Mutations in a nanobody directed at a nucleotidyltransferase domain

The target was a nucleotidyltransferase domain-containing protein from Eubacteriales, and the sequence used may represent a single domain of it. The site lay where a helix runs beside an exposed strand, near the target's N-terminus. The binder was a nanobody (VHH), and both chains were numbered sequentially, without an antibody numbering scheme. All structures and effects on binding were computed rather than measured, and may be mistaken.

Target sequence: MKETGIKPIVLNEIVDFAVKYGLEMVILFGSRAKGSYQRASDIDLAVEGGDIDKFAVAMEEETSTLLKFDVLK

Starting nanobody: EVQLVESGGGLVQAGGSLRLSCAASGSIFKYIESRWYRQAPGKQRELVASIDSDGSTKYVDSVKGRFTISRDNAENTLYLQMNSLKPEDTAVYYCWDEIEGDNPAFYWGQGTQVTVSS

Structure prediction before any mutation:
Amino acid sequence: MKETGIKPIVLNEIVDFAVKYGLEMVILFGSRAKGSYQRASDIDLAVEGGDIDKFAVAMEEETSTLLKFDVLK
Amino acid sequence: EVQLVESGGGLVQAGGSLRLSCAASGSIFKYIESRWYRQAPGKQRELVASIDSDGSTKYVDSVKGRFTISRDNAENTLYLQMNSLKPEDTAVYYCWDEIEGDNPAFYWGQGTQVTVSS
């Protein structure tokens, strides 16, 4: 994975919840994908398939980070 | 975009073997890691095996010595060789790829059913 500033535990949580809600695709975009992020920058995810609404809720409520997720279809 | 399609599932007697394939199509730049997951009825999906970009593999304890993960980069295909199958291996099996491109991305297939009868 490119340097994104996302802790490995948080990356694993993203994958685990994507599996749980049956997503087919997760793409990181925005400043973290470009390598131009700041410490408090949002985590921007483009997603497809499955129950995206439940995935987005889980990202905001059940992950071990205080960073804000922007989840786009 | 990348699409993953699993095949090779089916019904097999306990002690038998199956080889699952996961064909990847689309704009594939670089594989970082590949995984097989499985989901038995009424259970959560679990990691079964992984292979990273340097070929290092990991397995869940319940399949060690029976399952082998491999990847053919020329064919863009991930494999799971399953030997000495047991009824508890019955599940839908899903492949997963982490692909590095302009953006980091994760992809999942739709799954293939494996049923092991006693």

In the starting design, which served as the first lead, CDR3 ran along the target strand. Binder Pro104, Phe106 and Trp108 formed backbone hydrogen bonds with target Leu28, Val26 and Glu24, respectively. Binder Tyr37, Arg45 and Trp96 rested against Val15 and Val19 of the target helix, while binder Glu100 and Asp102 hydrogen-bonded to target Lys2.

Candidate 1 carried A105G, and the resulting nanobody was predicted to bind far more loosely than the current lead. Binder Ala105 had packed against target Ile27, whereas the glycine variant could not be placed reliably on the target. Glycine removes the methyl group and frees the backbone, which may have unsettled the strand pairing on either side. The mutation was dropped.

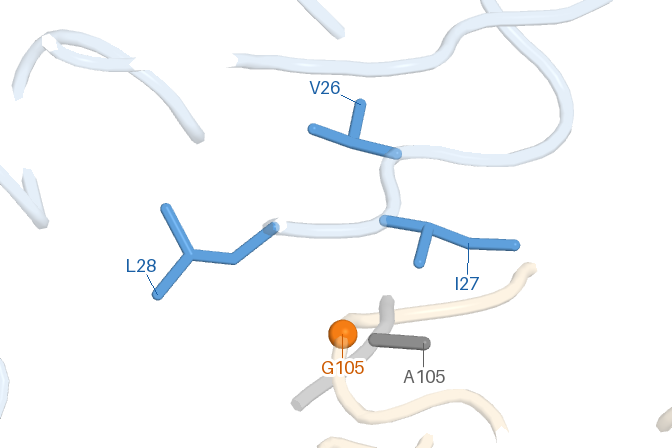
A105G is shown near target Val26, Ile27 and Leu28, with the old side chain in gray, the new in orange and target residues in blue. In every panel, a dashed line is a polar contact in that particular model; the description keeps to bonds found in a majority of the models.

By the model's reckoning, candidate 2, E100D, was a stronger binder than the current lead. Binder Glu100 had hydrogen-bonded to the backbone of target Lys2, and the shorter aspartate only grazed target Met1 and Lys2. Binder Pro104, however, gained packing against Lys2. The benefit may have come from a small adjustment of the loop, since the aspartate's own contacts did not explain it. E100D was carried forward.

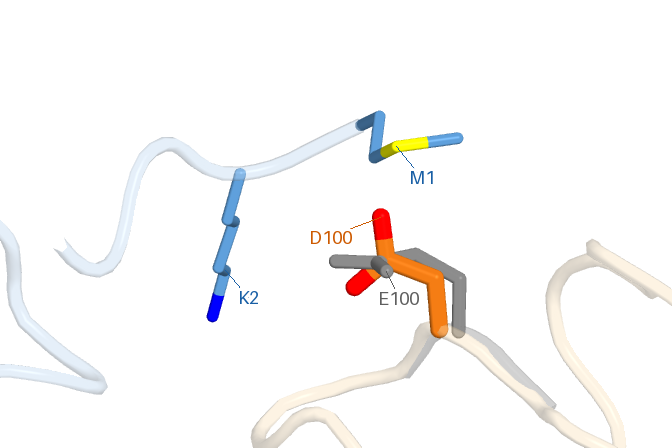
E100D is shown beside target Met1 and Lys2.

With K30R, I32T, D54G and D100E, candidate 3 was expected to bind worse than the current lead. Binder positions 30 and 54 had no persistent contact before or after, and positions 32 and 100 lost their light touch on the target's N-terminus. Packing of binder Pro104 on target Lys2 and of binder Trp108 on target Met25 also disappeared. No single mutation could be blamed, and the set was discarded.

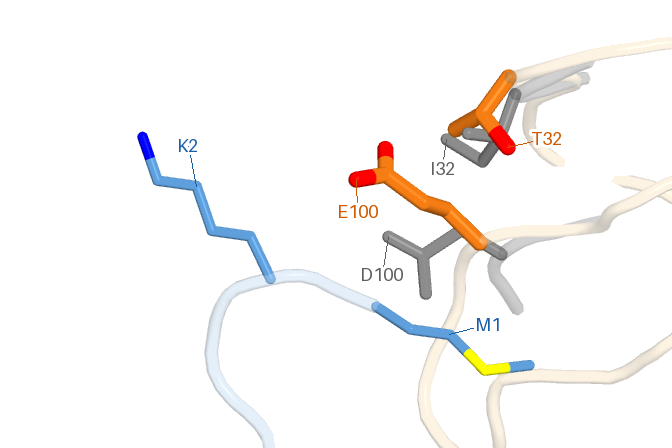
D100E and I32T are shown with target Met1 and Lys2.

Candidate 4, D102W, appeared in the prediction to bind much less strongly than the current lead. The backbone of binder Asp102 had hydrogen-bonded to target Lys2, whereas the tryptophan made no lasting contact, and new packing of binder Asp100 on Lys2 did not compensate. A bulky ring probably suited this turn less well than a small acidic group near a lysine. Asp102 was retained.

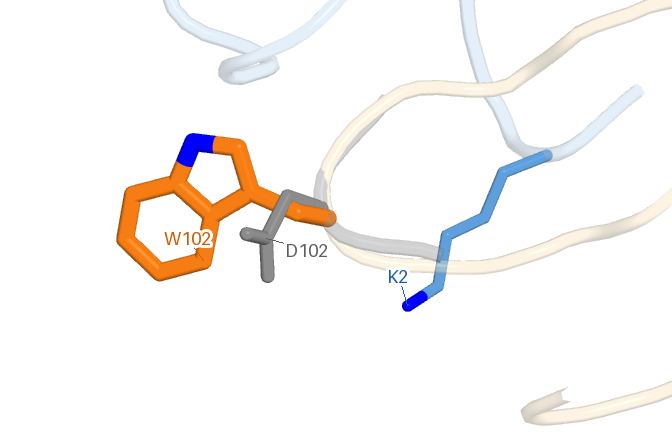
D102W is shown near target Lys2.

The mutation evaluated in candidate 5 was N103W, which gave a looser predicted binder than the current lead. Binder Asn103 had packed on target Ile27 and hydrogen-bonded to the Leu28 backbone. Tryptophan kept the Ile27 contact and reached target Phe29 and Ala33, but the hydrogen bond was lost, as was packing of binder Pro104 on target Lys2 and Leu28. The larger ring seemed to gain surface at its neighbor's expense, and it was not kept.

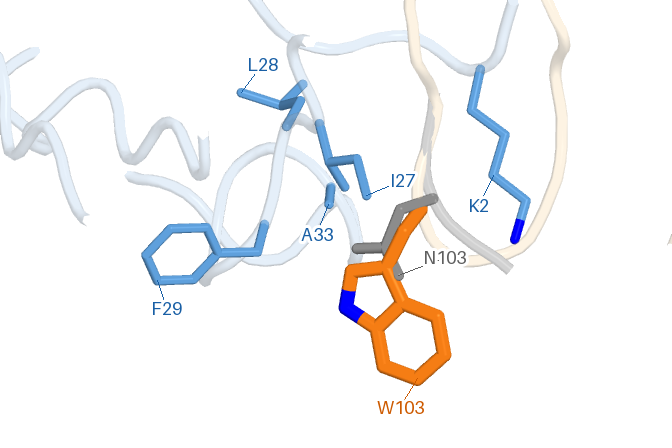
N103W is shown with target Lys2, Ile27, Leu28, Phe29 and Ala33.

The model rated candidate 6, Y31I, a stronger binder than the current lead. Neither tyrosine nor isoleucine at this CDR1 position made sustained contact with the target, and binder Pro104 lost a contact with target Ala33. The contacts therefore offered no explanation for the gain. This candidate became the current lead.

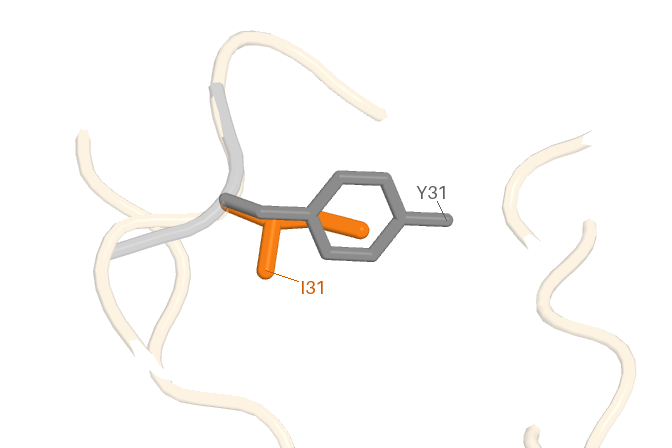
Y31I is shown with no target residue close enough to be drawn.

When D102Y, N103I and Y107R were made in candidate 7, predicted binding was far worse than for the current lead. Binder Tyr102 lost the aspartate's light contacts with target Lys2 and Ala33, and binder Ile103 kept target Ile27 but had no side-chain amide to bond to Leu28. Binder Arg107 merely brushed target Glu24, where tyrosine had packed on Met25. Binder Asp100 also lost the hold it had by then on target Met1 and Lys2. These losses apparently outweighed relief of a like-charge approach between binder Glu1 and target Glu48, and the set was dropped.

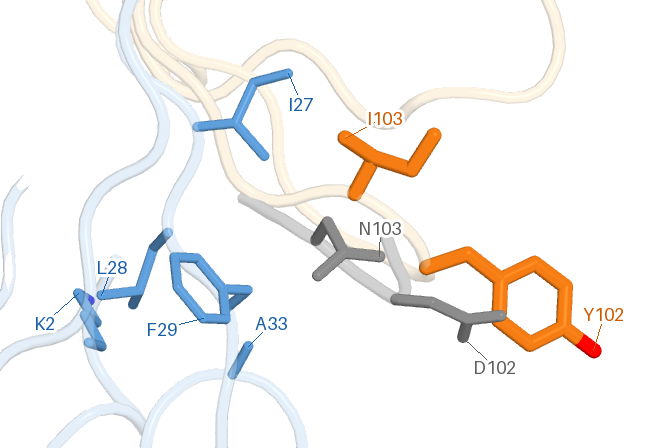
N103I and D102Y are shown with target Lys2, Ile27, Leu28, Phe29 and Ala33.

Candidate 8 combined I32T, D54G, D100E and P104I, and in the model it seemed to bind more strongly than the current lead. Binder Ile104 kept the proline's backbone bond to target Leu28 and its packing on Lys2 and Leu28, though not on Met1. Binder Glu100 bonded to the target Lys2 backbone, as aspartate had, and packed on Lys2 instead of Met1. Binder Thr32 and Gly54 made no regular contact. Elsewhere, binder Asn103 exchanged its hydrogen bond for packing on target Phe29, and binder Phe106 left target Met1.

The mutations other than P104I had also appeared in candidate 3, so the strand-favoring isoleucine was a plausible source of the gain. That comparison did not isolate it, because positions 30 and 31 differed too. All four mutations were carried forward.

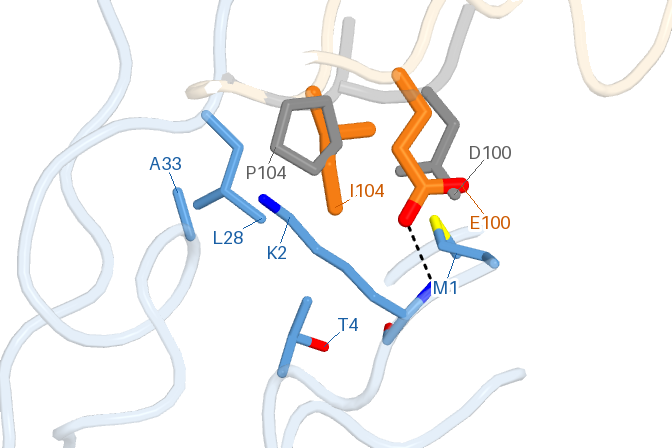
P104I and D100E are shown with target Met1, Lys2, Thr4, Leu28 and Ala33.

Candidate 9 tested E98V, E100G, D102W and I104L, and the resulting nanobody was a far looser predicted binder than the current lead. No dependable binding arrangement emerged. Binder Glu98 had only skimmed target Met1, but binder Glu100, Asp102 and Ile104 had all engaged target Lys2. Removing the loop's acidic groups while altering that packing may have been too disruptive, and none of the mutations was kept.

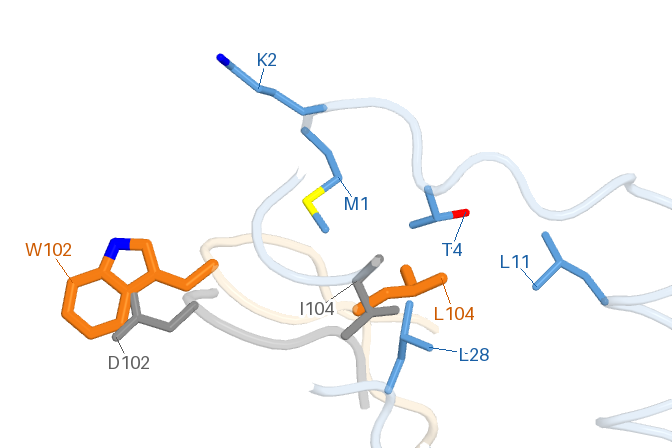
I104L and D102W are shown with target Met1, Lys2, Thr4, Leu11 and Leu28.

By the model's estimate, candidate 10, with R35N, E98D, I104M and Y107Q, was a much weaker binder than the current lead. It too lacked a credible position on the target. Binder Arg35 had lightly touched target Asn12 and Val15, and binder Glu98 target Met1. Replacing binder Ile104 and Tyr107 with flexible side chains may have weakened packing on target Leu28 and Met25, but the effects could not be separated. The lead was unchanged.

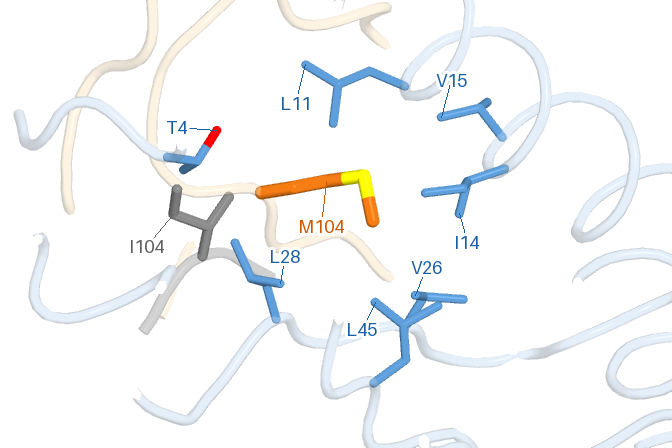
I104M is shown with target Thr4, Leu11, Ile14, Val15, Val26, Leu28 and Leu45.

With K58N, F106W and Y107I, candidate 11 was expected to bind better than the current lead. Binder Trp106 kept the phenylalanine's packing on target Val15 and Val26 and its backbone bond to Val26, and extended to Leu11 and Leu28. Binder Trp108 also gained contact with target Val15. Binder Ile107 only grazed target Glu24 and Met25, a lighter contact than tyrosine's, and position 58 stayed out of contact. Better filling of the hydrophobic groove between helix and strand was the likeliest explanation, although F106W was not tested alone. All three mutations were carried forward.

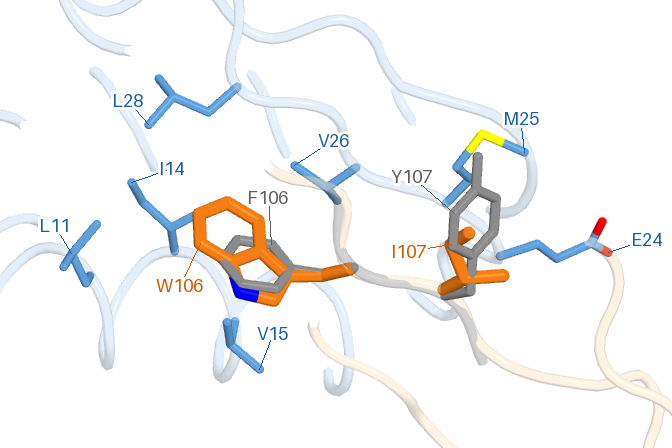
F106W and Y107I are shown with target Leu11, Ile14, Val15, Glu24, Met25, Val26 and Leu28.

Candidate 12 carried R35F, W96F, E100F and I107L, and appeared from the prediction to bind far less strongly than the current lead. Binder Phe96 still packed on target Val15, and binder Leu107 settled against target Met25. However, binder Phe35 lost the arginine's slight contact with Val15, and binder Phe100 kept target Met1 but neither the packing nor the hydrogen bond at Lys2. Binder Ile104 withdrew from target Met1 and Lys2, and binder Trp106 from target Leu11. The added hydrophobicity seemed not to offset this loosening, and the set was rejected.

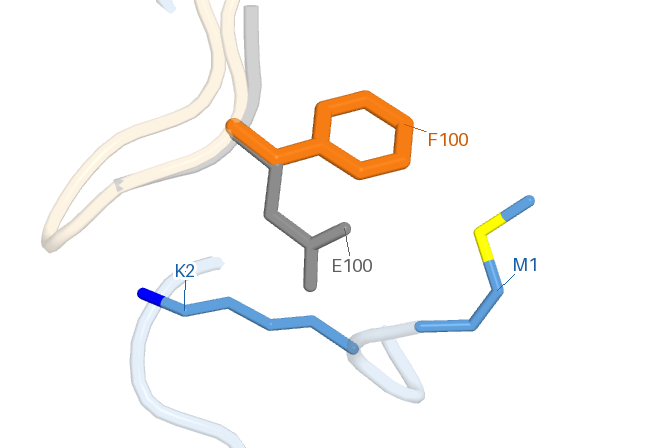
E100F is shown beside target Met1 and Lys2.

The mutations in candidate 13 were R35G, I104P and W106Y, which gave a much looser predicted binder than the current lead. The complex could not be modelled with confidence. Proline had been tolerated at binder position 104 earlier, but here it came with loss of the Arg35 side chain and a smaller, more polar ring in the target's hydrophobic groove. The cause remained unresolved, and the lead stood.

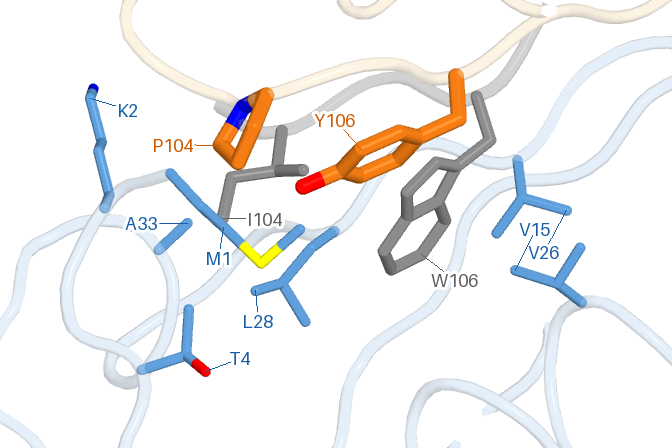
W106Y and I104P are shown with target Met1, Lys2, Thr4, Val15, Val26, Leu28 and Ala33.

The model judged candidate 14, with N58D, W106L and I107Y, a far weaker binder than the current lead. Binder Leu106 kept its backbone bond and packing with target Val26 but did not reach Leu11, Val15 or Leu28, and binder Trp108 lost Val15 as well. Binder Tyr107 recovered packing on target Met25, while position 58 again made no contact. Leucine was probably too small for the groove, and the set was dropped.

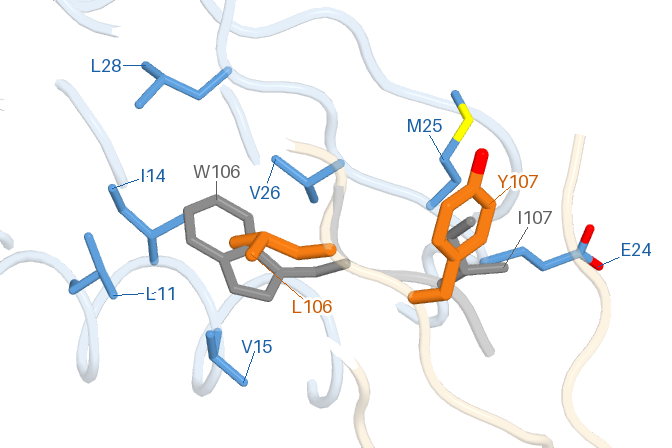
W106L and I107Y are shown with target Leu11, Ile14, Val15, Glu24, Met25, Val26 and Leu28.

When E98I was made in candidate 15, the nanobody was predicted to bind worse than the current lead. Both side chains only brushed target Met1, but binder Trp108 lost its packing on target Val15. The glutamate may have supported the loop indirectly, since its direct contact explained little. Glu98 was retained.

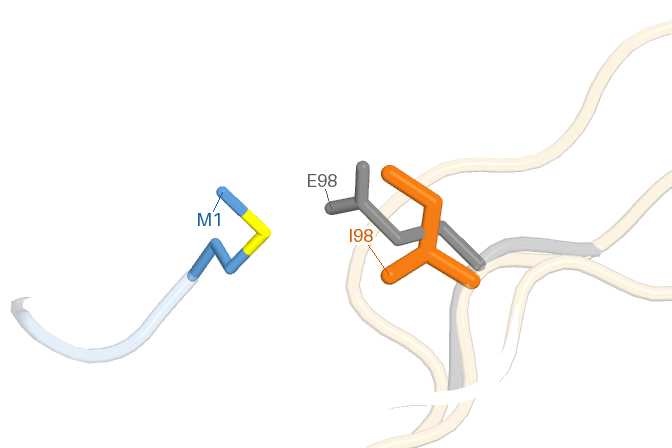
E98I is shown near target Met1.

Candidate 16 combined R35L, G101S and W106Y, and seemed in the model to bind much less strongly than the current lead. Binder Tyr106 kept the backbone bond to target Val26 but none of the tryptophan's packing, and binder Leu35 lost the light touch on target Val15. The hydrogen bonds from binder positions 100, 101 and 102 to target Lys2 all disappeared. The turn may have needed glycine's flexibility, and the groove may have disfavored a hydroxyl group. None of the mutations was kept.

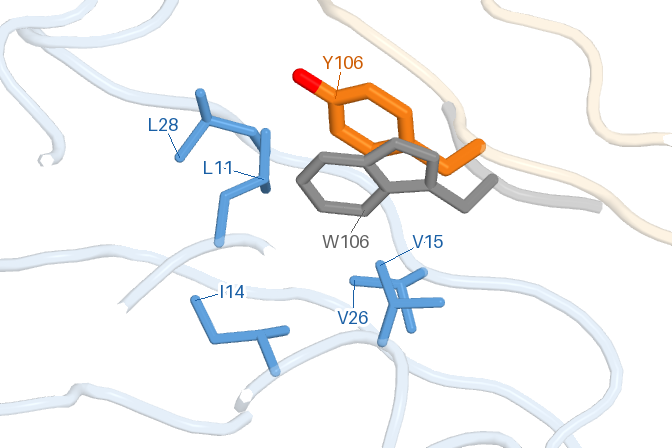
W106Y is shown with target Leu11, Ile14, Val15, Val26 and Leu28.

Candidate 17 evaluated I104V, and the resulting nanobody was predicted to bind about as tightly as the current lead. Like isoleucine, valine packed on target Met1, Lys2 and Leu28 and kept the backbone bond to Leu28. Both are branched at the beta carbon, and isoleucine's extra carbon appeared dispensable. With no clear gain, Ile104 stayed.

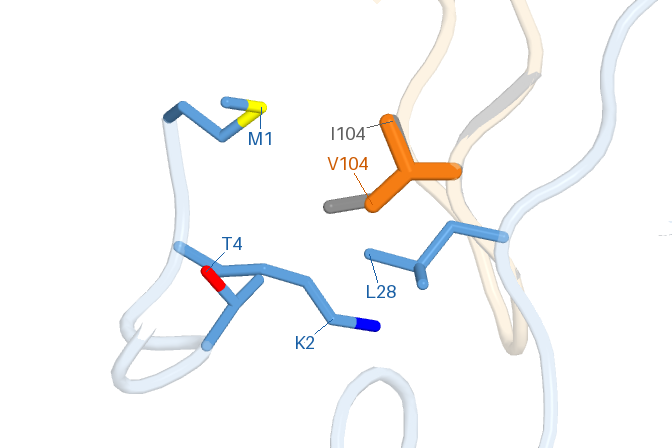
I104V is shown with target Met1, Lys2, Thr4 and Leu28.

By the model's reckoning, candidate 18, with E100W, A105L and W106F, was a far weaker binder than the current lead. Binder Trp100 packed on target Met1 and Lys2 without the glutamate's hydrogen bond, and binder Ile104 lost Met1. Binder Leu105 packed on target Met25 and Ile27, where alanine had only skimmed Val26 and Ile27. Binder Phe106 kept target Val15 and Val26 but fell short of Leu11 and Leu28. Extra contact along the strand apparently could not replace the groove packing and polar bond, and the set was discarded.

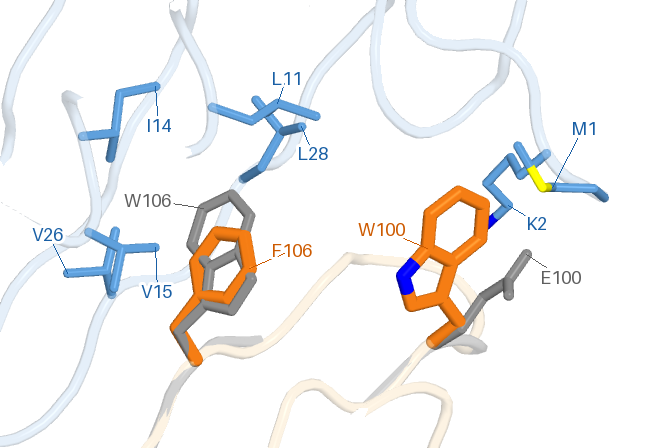
W106F and E100W are shown with target Met1, Lys2, Leu11, Ile14, Val15, Val26 and Leu28.

With R35K, N103Q, I104F and I107T, candidate 19 was expected to bind far worse than the current lead. Binder Lys35 formed a salt bridge with target Asp16, Thr107 bonded to the target Glu24 backbone, and Phe104 traded target Met1 for Thr4 and Ala33. Binder Gln103 kept target Ile27 but lost Phe29. The nanobody also shifted, bringing its Thr32 onto target Leu11 and its Trp96 onto target Ala18 and Val19. Binder Arg45 left Val19, and binder Glu100 lost its packing on target Met1 and its bond to Lys2. The new contacts seemed to come at the cost of the original fit, and the lead was unchanged.

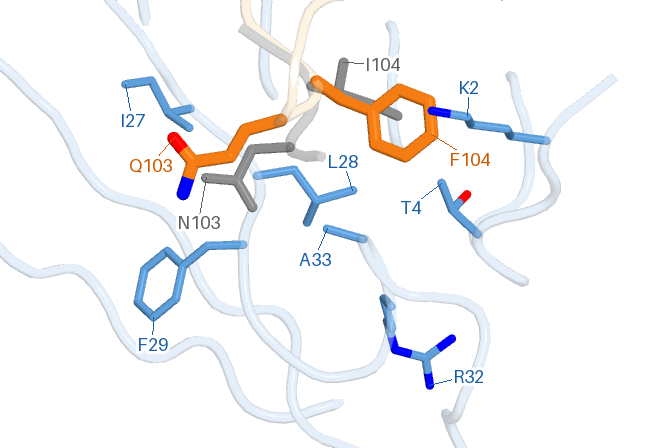
I104F and N103Q are shown with target Lys2, Thr4, Ile27, Leu28, Phe29, Arg32 and Ala33.

The best design overall was candidate 11, which differed from the start by Y31I, I32T, D54G, K58N, P104I, F106W and Y107I, with position 100 back at glutamate. It was predicted to bind far better than the starting nanobody, and its interface was modelled with confidence.

Final nanobody: EVQLVESGGGLVQAGGSLRLSCAASGSIFKITESRWYRQAPGKQRELVASIDSGGSTNYVDSVKGRFTISRDNAENTLYLQMNSLKPEDTAVYYCWDEIEGDNIAWIWGQGTQVTVSS

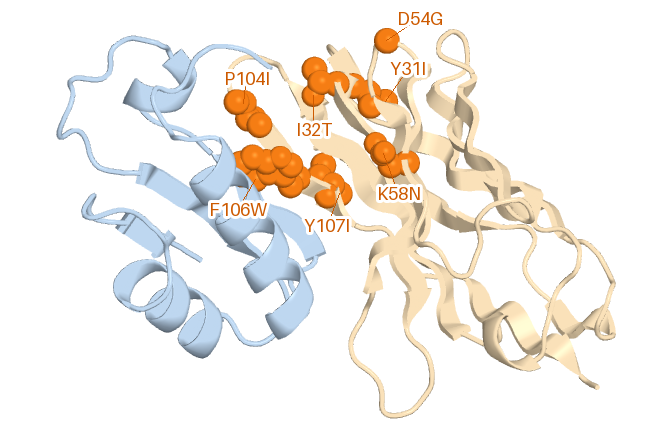
The whole final complex is shown with the target in pale blue, the binder in pale orange and side chains that differ from the start as orange spheres.

Overall, the predictions favored a binder that paired its backbone with target Leu28, Val26 and Glu24 through positions 104, 106 and 108. They favored isoleucine or valine at 104 and tryptophan at 106, where the large ring spanned target Leu11, Val15, Val26 and Leu28. Binder Tyr37, Arg45, Trp96 and Trp108 covered the target helix around Val15 and Val19. At the target's N-terminus, the preferred turn had an acidic residue at 100, glycine at 101 and aspartate at 102, followed by Asn103 and Ala105 along the target strand.

On single-mutation evidence, the predictions argued against glycine at binder position 105, tryptophan at 102 or 103, and isoleucine at 98. Aromatic residues at 100, smaller side chains at 106 and replacement of Arg35 also accompanied weaker predicted binding, though only in combination with other mutations. Added contacts were generally not favored when they came with a looser hold on target Lys2 or a less completely filled groove.